# Tuning a helical minibinder against bacterial L-dopachrome isomerase

The starting design is a 64-residue minibinder that lays two helices across loops of a bacterial L-dopachrome isomerase. All structures and binding effects here are predictions from evaluating modelled interfaces, with nothing measured.

Target sequence: MPTLRILTNVSVQPDVRQSLLARASSAVAEMLGKPESYVMVVLEDGRDIIFGGSFDPTAYLELKSLGLPEDRTPDFSKTLCALVSDLLSVPPGRVYIEFASPPRHLFGWNSGTF

Starting binder: SREERAENERFARNLRRHIRSMRRTIRRLRAGRLNGKGAQQLRFYEAMLEYLERELAEVEEALQ

Computed backbone of the complex, before any changes:
């Protein structure tokens, strides 16, 4: 049940947004070893962000999933940074990532929780 | 622990509810006219059902 949120100050042109979302969705599914049918990706581009006192390209990511393997997050960080660098040309040193595995009863889907 | 078992029993009940919901949706889609959108919807719900059934089997094993 993975959800990847991508918040960035980089502006993504409308004609490539769907391709970018599709590539991110596929990459998350591959990275987690899960069917893509479970994956949601949200892109919030063109936002006002300052990082380290600079307006240079940057991104904030959230990856949330039931049962996210916490021992894998260093590898996930490497993979997500590579993805963001490829998709948005944001260097890894300007990417923050938050990982979360919500409690089952705090994750809602299909008019219920888990 | 007693808390872990109660949580797993709740998880299993919720999984069974979702499975029933997905099975109803799949039956409706199969009974209807399958076009490109209908076929894509069916694949989505079948993948979700497979996931839910796998999760249920794992938690039921833990409850034994």
């Amino acid at each position: 049940m993975p959800t990847l949120r991508i918040l960035t100050n980089v502006s993504v042109q409308p004609d490539v947004r769907q391709s970018l979302l599709a590539r991110a969705s596929s990459a998350v599914a591959e990275m987690l070893g899960k069917p893509e049918s479970y994956v949601m990706v949200v892109l919030e581009d063109g936002r006002d962000i300052i990082f380290g006192g600079s307006f240079d390209p940057t991104a904030y990511l959230e990856l949330k999933s039931l049962g996210l393997p916490e021992d894998r997050t260093p590898d996930f960080s490497k993979t997500l940074c590579a993805l963001v660098s490829d998709l948005l040309s944001v260097p890894p040193g300007r990417v923050y990532i938050e990982f979360a595995s919500p409690p089952r009863h705090l994750f809602g889907w299909n008019s219920g929780t888990f | 622990s007693r808390e872990e078992r109660a949580e797993n029993e709740r998880f299993a009940r919720n999984l069974r509810r979702h499975i029933r919901s997905m099975r109803r949706t799949i039956r409706r889609l199969r009974a209807g006219r399958l076009n490109g959108k209908g076929a894509q919807q069916l694949r989505f719900y079948e993948a979700m059902l497979e996931y839910l059934e796998r999760e249920l089997a794992e938690v039921e094993e833990a409850l034994q």

Helix 1 follows the end of the target chain. Its Asn8 and Phe11 meet target Arg104, while Phe11, Asn14, Leu15 and His18 gather around target Phe114. Helix 2 covers target Met1, Ser37 and Tyr38, and both helices reach target Trp109. Each trial mutates the running best, initially this design, and is compared with it.

## The contact faces of the two helices

Trial 1 is S21L+Y51M+R54W. Ser21 on helix 1 hydrogen-bonds to target Asn110. On helix 2, Tyr51 lies against target Met1 and Tyr38, and both it and Arg54 hydrogen-bond to Tyr38. The variant ranks lower. Met51 keeps the packing, but Leu21 and Trp54 find no lasting partner, and binder His18 loses Asn110 too. Giving up hydrogen bonds without gaining packing is the likely cost, though no single mutation can be blamed.

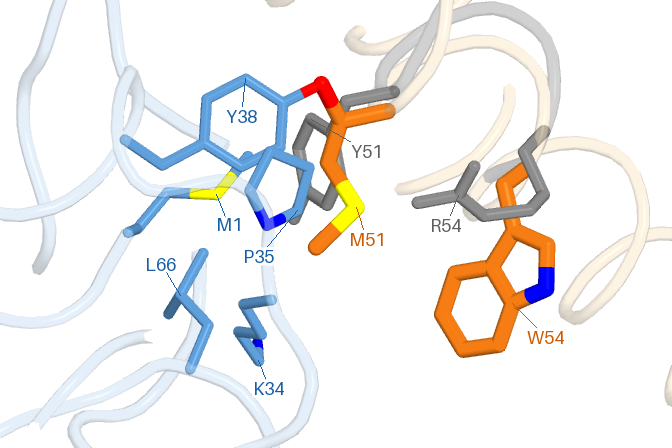
Y51M and R54W near target Met1 and Tyr38, with old side chains in gray, new ones in orange and target residues in blue. Dashes in these pictures mark polar contacts in a single prediction; a bond that most other predictions lack is treated as absent in the text.

Trial 2 combines F11W+S21T+F44H. Phe11 rests on target Arg104 and Phe114, Ser21 bonds to Asn110, and Phe44 on helix 2 touches target Ser37. The ranking is essentially unchanged, and the starting design stays. Trp11 and His44 keep their predecessors' partners, while Thr21 only grazes Asn110. Binder Glu7 gains a salt bridge to Arg104, but Asn8 loses its bond there, and Asn14 and Leu15 slip off Phe114. The gains and losses may simply cancel.

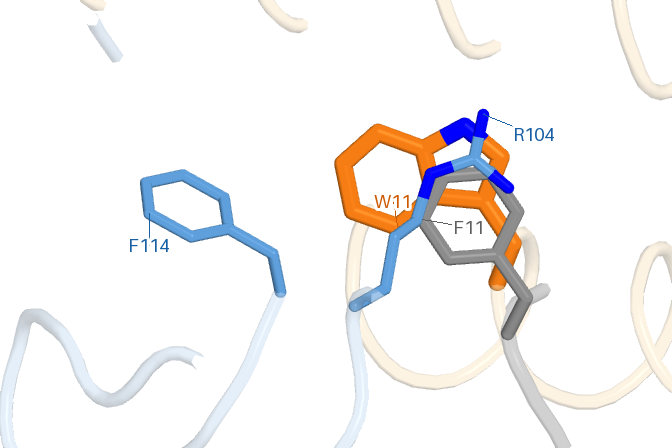
F11W beside target Arg104 and Phe114.

Trial 3 makes Y45W alone, at a helix 2 position with no stable target contact. Computed binding goes down. The variant cannot be placed reliably on the target, so there are no contacts to explain why.

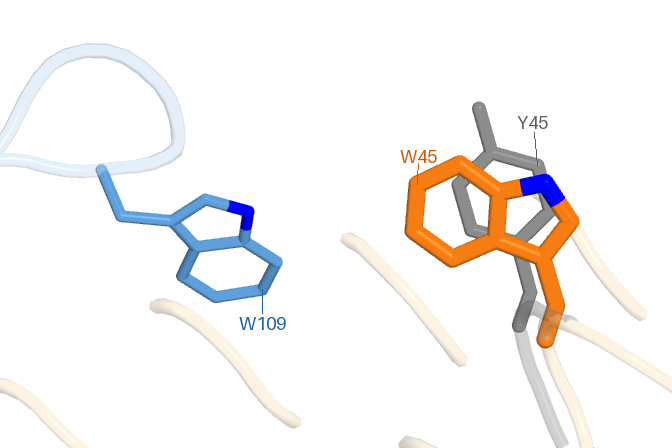
Y45W with target Trp109.

Trial 4, F44M+Y51R, replaces the helix 2 rings that touch target Ser37 (Phe44) and target Met1 and Tyr38 (Tyr51). It ranks far lower, and its binding pose is uncertain. One plausible reading is that charged arginine suits the largely nonpolar Met1 and Tyr38 patch poorly, but the loss of Phe44 could also matter.

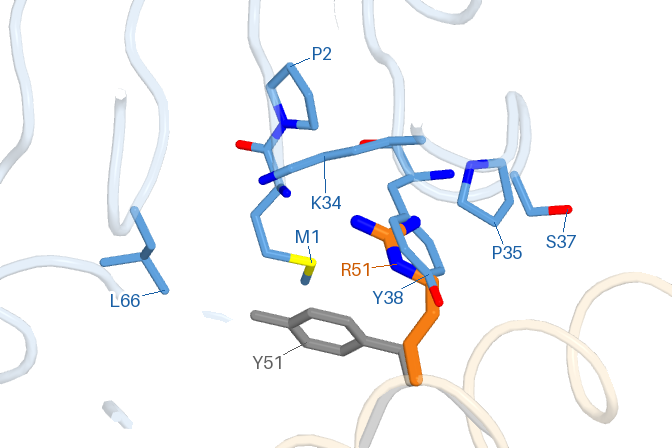
Y51R, laid onto the earlier design's pose, near target Met1, Ser37, Tyr38 and Leu66.

In trial 5, F11Y+L15W+F44H changes Phe11 on target Arg104 and Phe114, Leu15 on Phe114, and Phe44 on Ser37. The combination is expected to reduce affinity and gives no trustworthy pose. His44 was part of a neutral combination earlier, so crowding of Phe114 by the much bulkier Trp15 is a reasonable but untested suspicion.

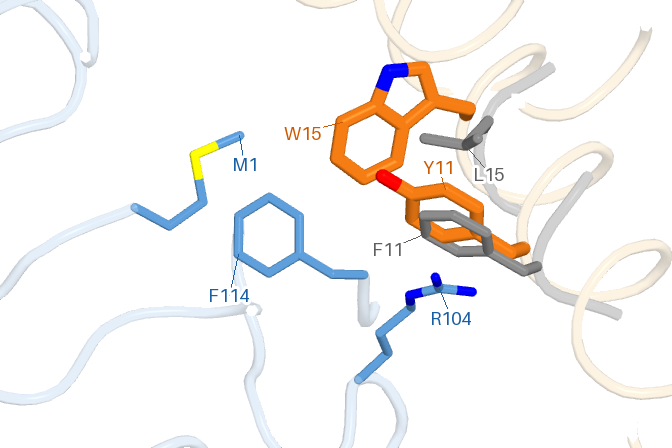
F11Y and L15W with target Met1, Arg104 and Phe114.

## Around target Ser37 and Arg104

Trial 6 is A47D, on helix 2, where alanine only brushes target Ser37 and Tyr38. Computed binding goes up, making this the running best. Asp47 sits against Ser37 and hydrogen-bonds to it. A short carboxylate is a natural partner for a nearby serine, which probably explains the gain. On helix 1, Arg10 picks up target His105 and the Phe114 backbone, while Leu15 loses Phe114.

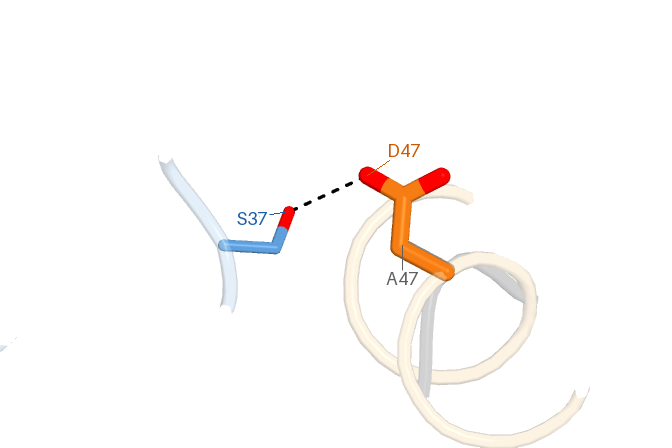
A47D next to target Ser37.

Trial 7 applies E7G+F11E+H18N along helix 1. Glu7 is in marginal contact with target Arg104, and Phe11 covers Arg104 and Phe114. His18 lies against target Trp109, Asn110 and Gly112, hydrogen-bonding to Asn110 and the Thr113 backbone. The design ranks much lower, with no dependable pose. Two interface rings disappear and glycine tends to destabilize helices, so several causes are possible.

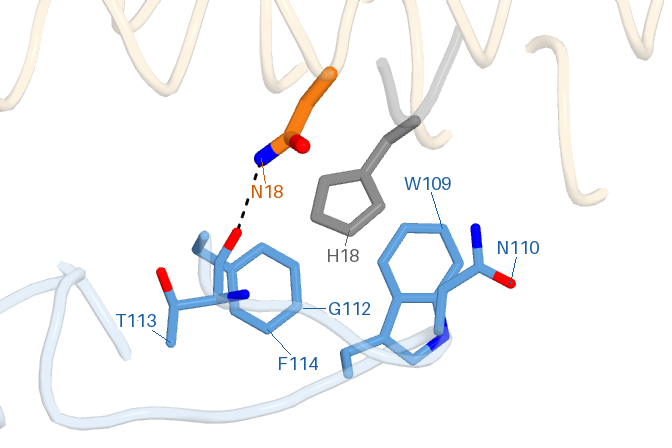
H18N among target Trp109, Asn110, Gly112, Thr113 and Phe114.

Trial 8 changes only the ring on target Arg104 and Phe114, with F11M. Predicted affinity falls. Met11 still reaches Arg104 but not Phe114, and binder Asn8, Arg10 and Asn14 lose hydrogen bonds to those two residues. New contacts from binder Tyr51 to Phe114 and Glu55 to Arg104 do not make up for this. A flat ring seems better able than a flexible chain to span both partners.

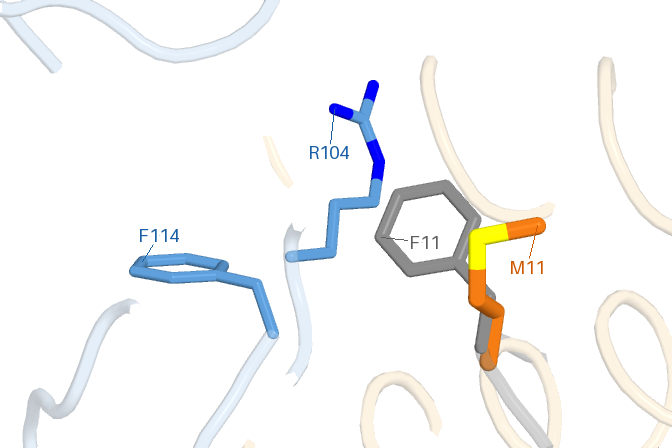
F11M with target Arg104 and Phe114.

Trial 9, E7D, shortens the glutamate that skims target Arg104 by one carbon. The variant ranks higher and is carried forward along with Asp47. Asp7 forms a salt bridge with Arg104, and binder Leu15 returns to Phe114, although Arg10 gives up its recent contacts. The shorter side chain may hold its charge in a better position with less freedom to lose.

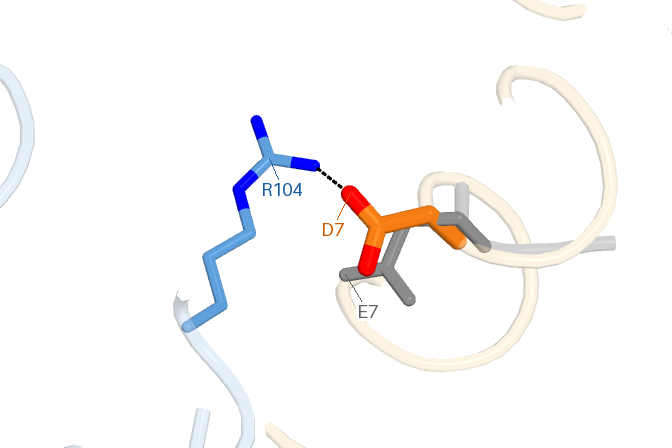
E7D beside target Arg104.

Trial 10 is N8V, replacing the neighboring asparagine that hydrogen-bonds to target Arg104. Computed binding drops sharply. Val8 makes no persistent target contact. Its side chain cannot hydrogen-bond, and its beta-branched shape is a modest fit for a helix, so the amide's bond to Arg104 looks valuable here.

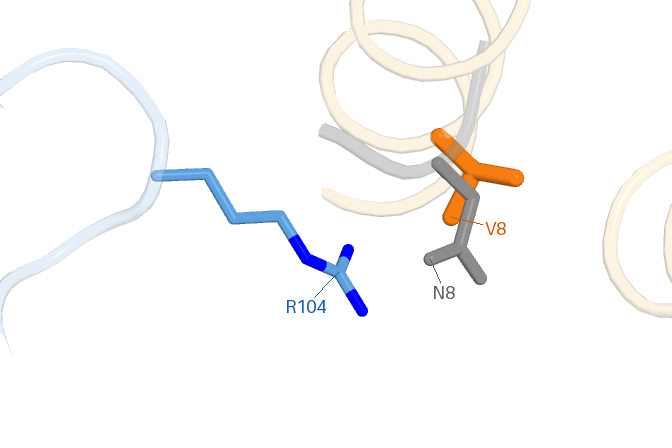
N8V with target Arg104.

## The patch of target Met1, Tyr38 and Trp109

Trial 11 brings F11Y+M22S+Y51W. Phe11 contacts target Arg104 and Phe114, Met22 on helix 1 contacts Trp109, and Tyr51 contacts Met1 and Tyr38. This set is expected to enhance affinity, and all three mutations join the running best.

Tyr11 keeps both partners and Ser22 hardly reaches Trp109, while Trp51 extends to target Leu66 and Phe114 as well as Met1 and Tyr38. Binder Phe44 and Tyr45 now engage Trp109, although Leu52 leaves it and His18 leaves Asn110. The broad indole of Trp51 is an attractive explanation because it links the patches under both helices, but its effect is not isolated.

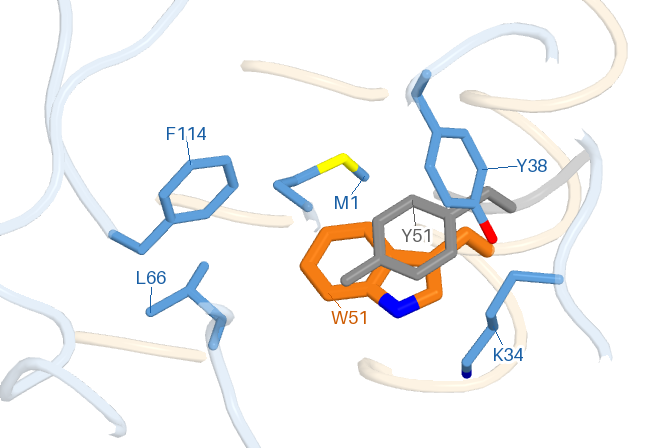
Y51W among target Met1, Lys34, Tyr38, Leu66 and Phe114.

Trial 12, N8T+W51L, alters the hydrogen-bond partner of target Arg104 and the ring spanning target Met1, Tyr38, Leu66 and Phe114. The result ranks far below the running best. Thr8 has no stable contact, Leu51 retains only Tyr38, and binder Asp47 loses target Pro35 and Tyr38. Threonine is polar but, like valine, appears unable to stand in for asparagine, while leucine looks too small to span the patch. Their shares of the loss cannot be separated.

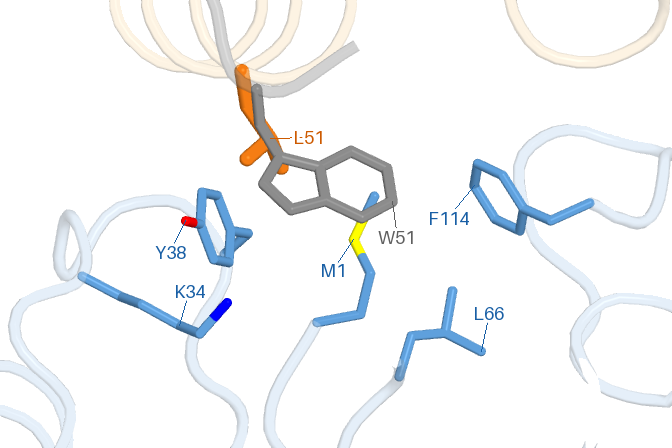
W51L with target Met1, Lys34, Tyr38, Leu66 and Phe114.

## Positions along helices 1 and 2

Trial 13 is A6R, at a helix 1 position that makes no regular contact with the target. Computed binding holds about level, and the mutation is not kept. Arg6 finds no partner either, so it presumably faces solvent.

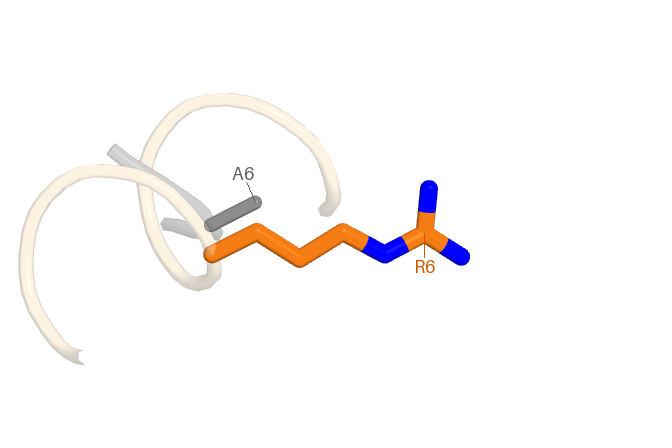
A6R, with no target residue close enough to be drawn.

Trial 14 pairs Y45W+M48V on helix 2. Tyr45 now rests on target Trp109, and Met48 touches Met1, Tyr38 and Trp109. The pair ranks higher and becomes the running best. Trp45 stays on Trp109, Val48 keeps Tyr38 and Trp109 but releases Met1, and binder His18 gains target Gly112.

Y45W alone ranked lower in trial 3, so context seems to matter. Position 45 has since come into contact with Trp109, and the smaller valine may leave room for a larger ring. The contacts do not show which mutation is responsible.

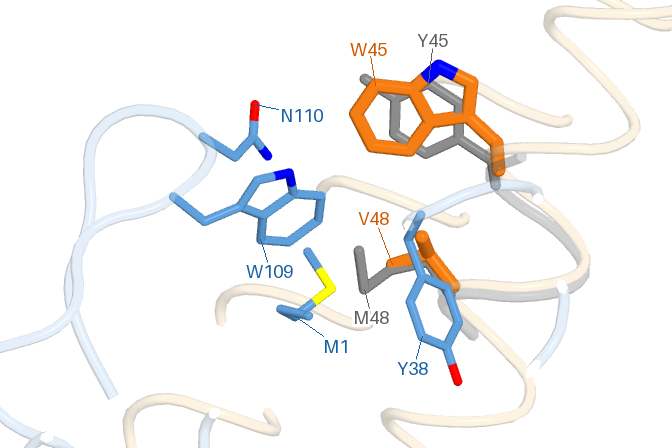
Y45W and M48V with target Met1, Tyr38, Trp109 and Asn110.

## Helix 1 beside target Arg104 and His105

Trial 15 is D7W+R10Y+L15I. Asp7 holds the salt bridge to target Arg104, Arg10 lightly touches His105 and Phe114, and Leu15 sits against Phe114. A large reduction in affinity is predicted. Trp7 moves onto His105, while Tyr10 and Ile15 make only glancing contacts. Binder Asn8 loses Arg104 and Tyr11 loses Phe114. Despite new links from binder Tyr11 to His105 and Glu55 to Arg104, disruption of the arrangement around Arg104 and Phe114 probably dominates.

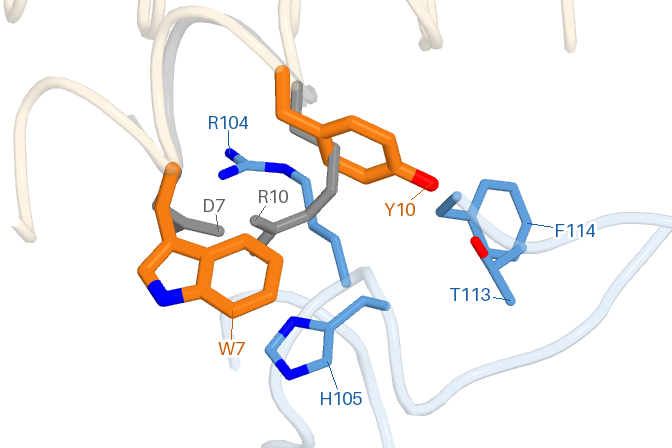
D7W and R10Y near target Arg104, His105, Thr113 and Phe114.

Trial 16, D7E, lengthens the acid paired with target Arg104. Computed binding goes down, so Asp7 stays. Glu7 also forms the salt bridge, meaning the contacts alone do not explain the difference. Together with trial 9, this suggests that side-chain length or flexibility matters beyond simply having the charge pair.

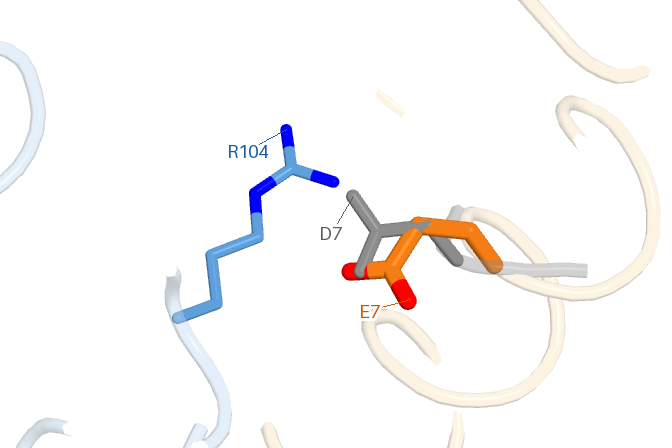
D7E next to target Arg104.

## What this target favors

The best design overall comes from trial 14 and carries E7D+F11Y+M22S+Y45W+A47D+M48V+Y51W. It ranks far higher than the start, and its interface is predicted with confidence.

Final binder: SREERADNERYARNLRRHIRSSRRTIRRLRAGRLNGKGAQQLRFWEDVLEWLERELAEVEEALQ

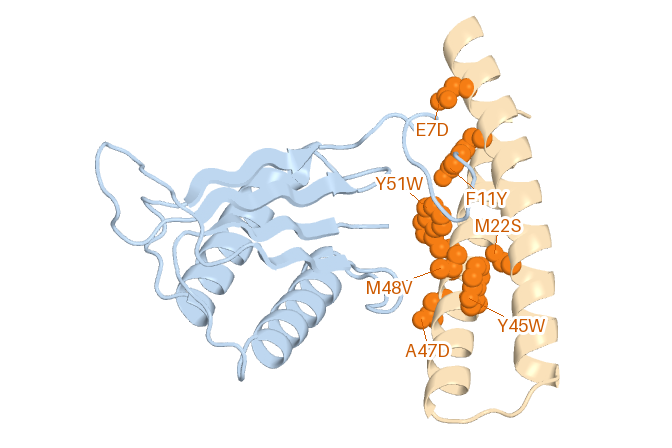
The whole final complex, with the target in pale blue, the binder in pale orange and side chains that differ from the start as orange spheres.

On helix 1, the predictions favor short polar partners for target Arg104: aspartate at binder position 7 and asparagine at 8. Position 11 suits an aromatic ring spanning Arg104 and Phe114, with no clear winner among the rings tried. Binder Asn14, Leu15 and His18 complete the enclosure of Phe114, and His18 also reaches target Trp109 and the Thr113 backbone, though none of these three was tested alone.

On helix 2, they favor aspartate at 47 for target Ser37, surrounded by nonpolar packing. Binder Phe44, Trp45 and Val48 together cover target Tyr38 and Trp109, and Trp51 spans target Met1, Tyr38, Leu66 and Phe114. The support for Trp45, Val48 and Trp51 comes from combinations, so they are best kept with their accompanying mutations.

The predictions argue against valine at binder position 8, methionine at 11, the longer acid at 7, and Trp45 on its own in the starting design. Less directly, they disfavor threonine at 8, nonaromatic residues at 51, and combinations that replace Leu15 or His18.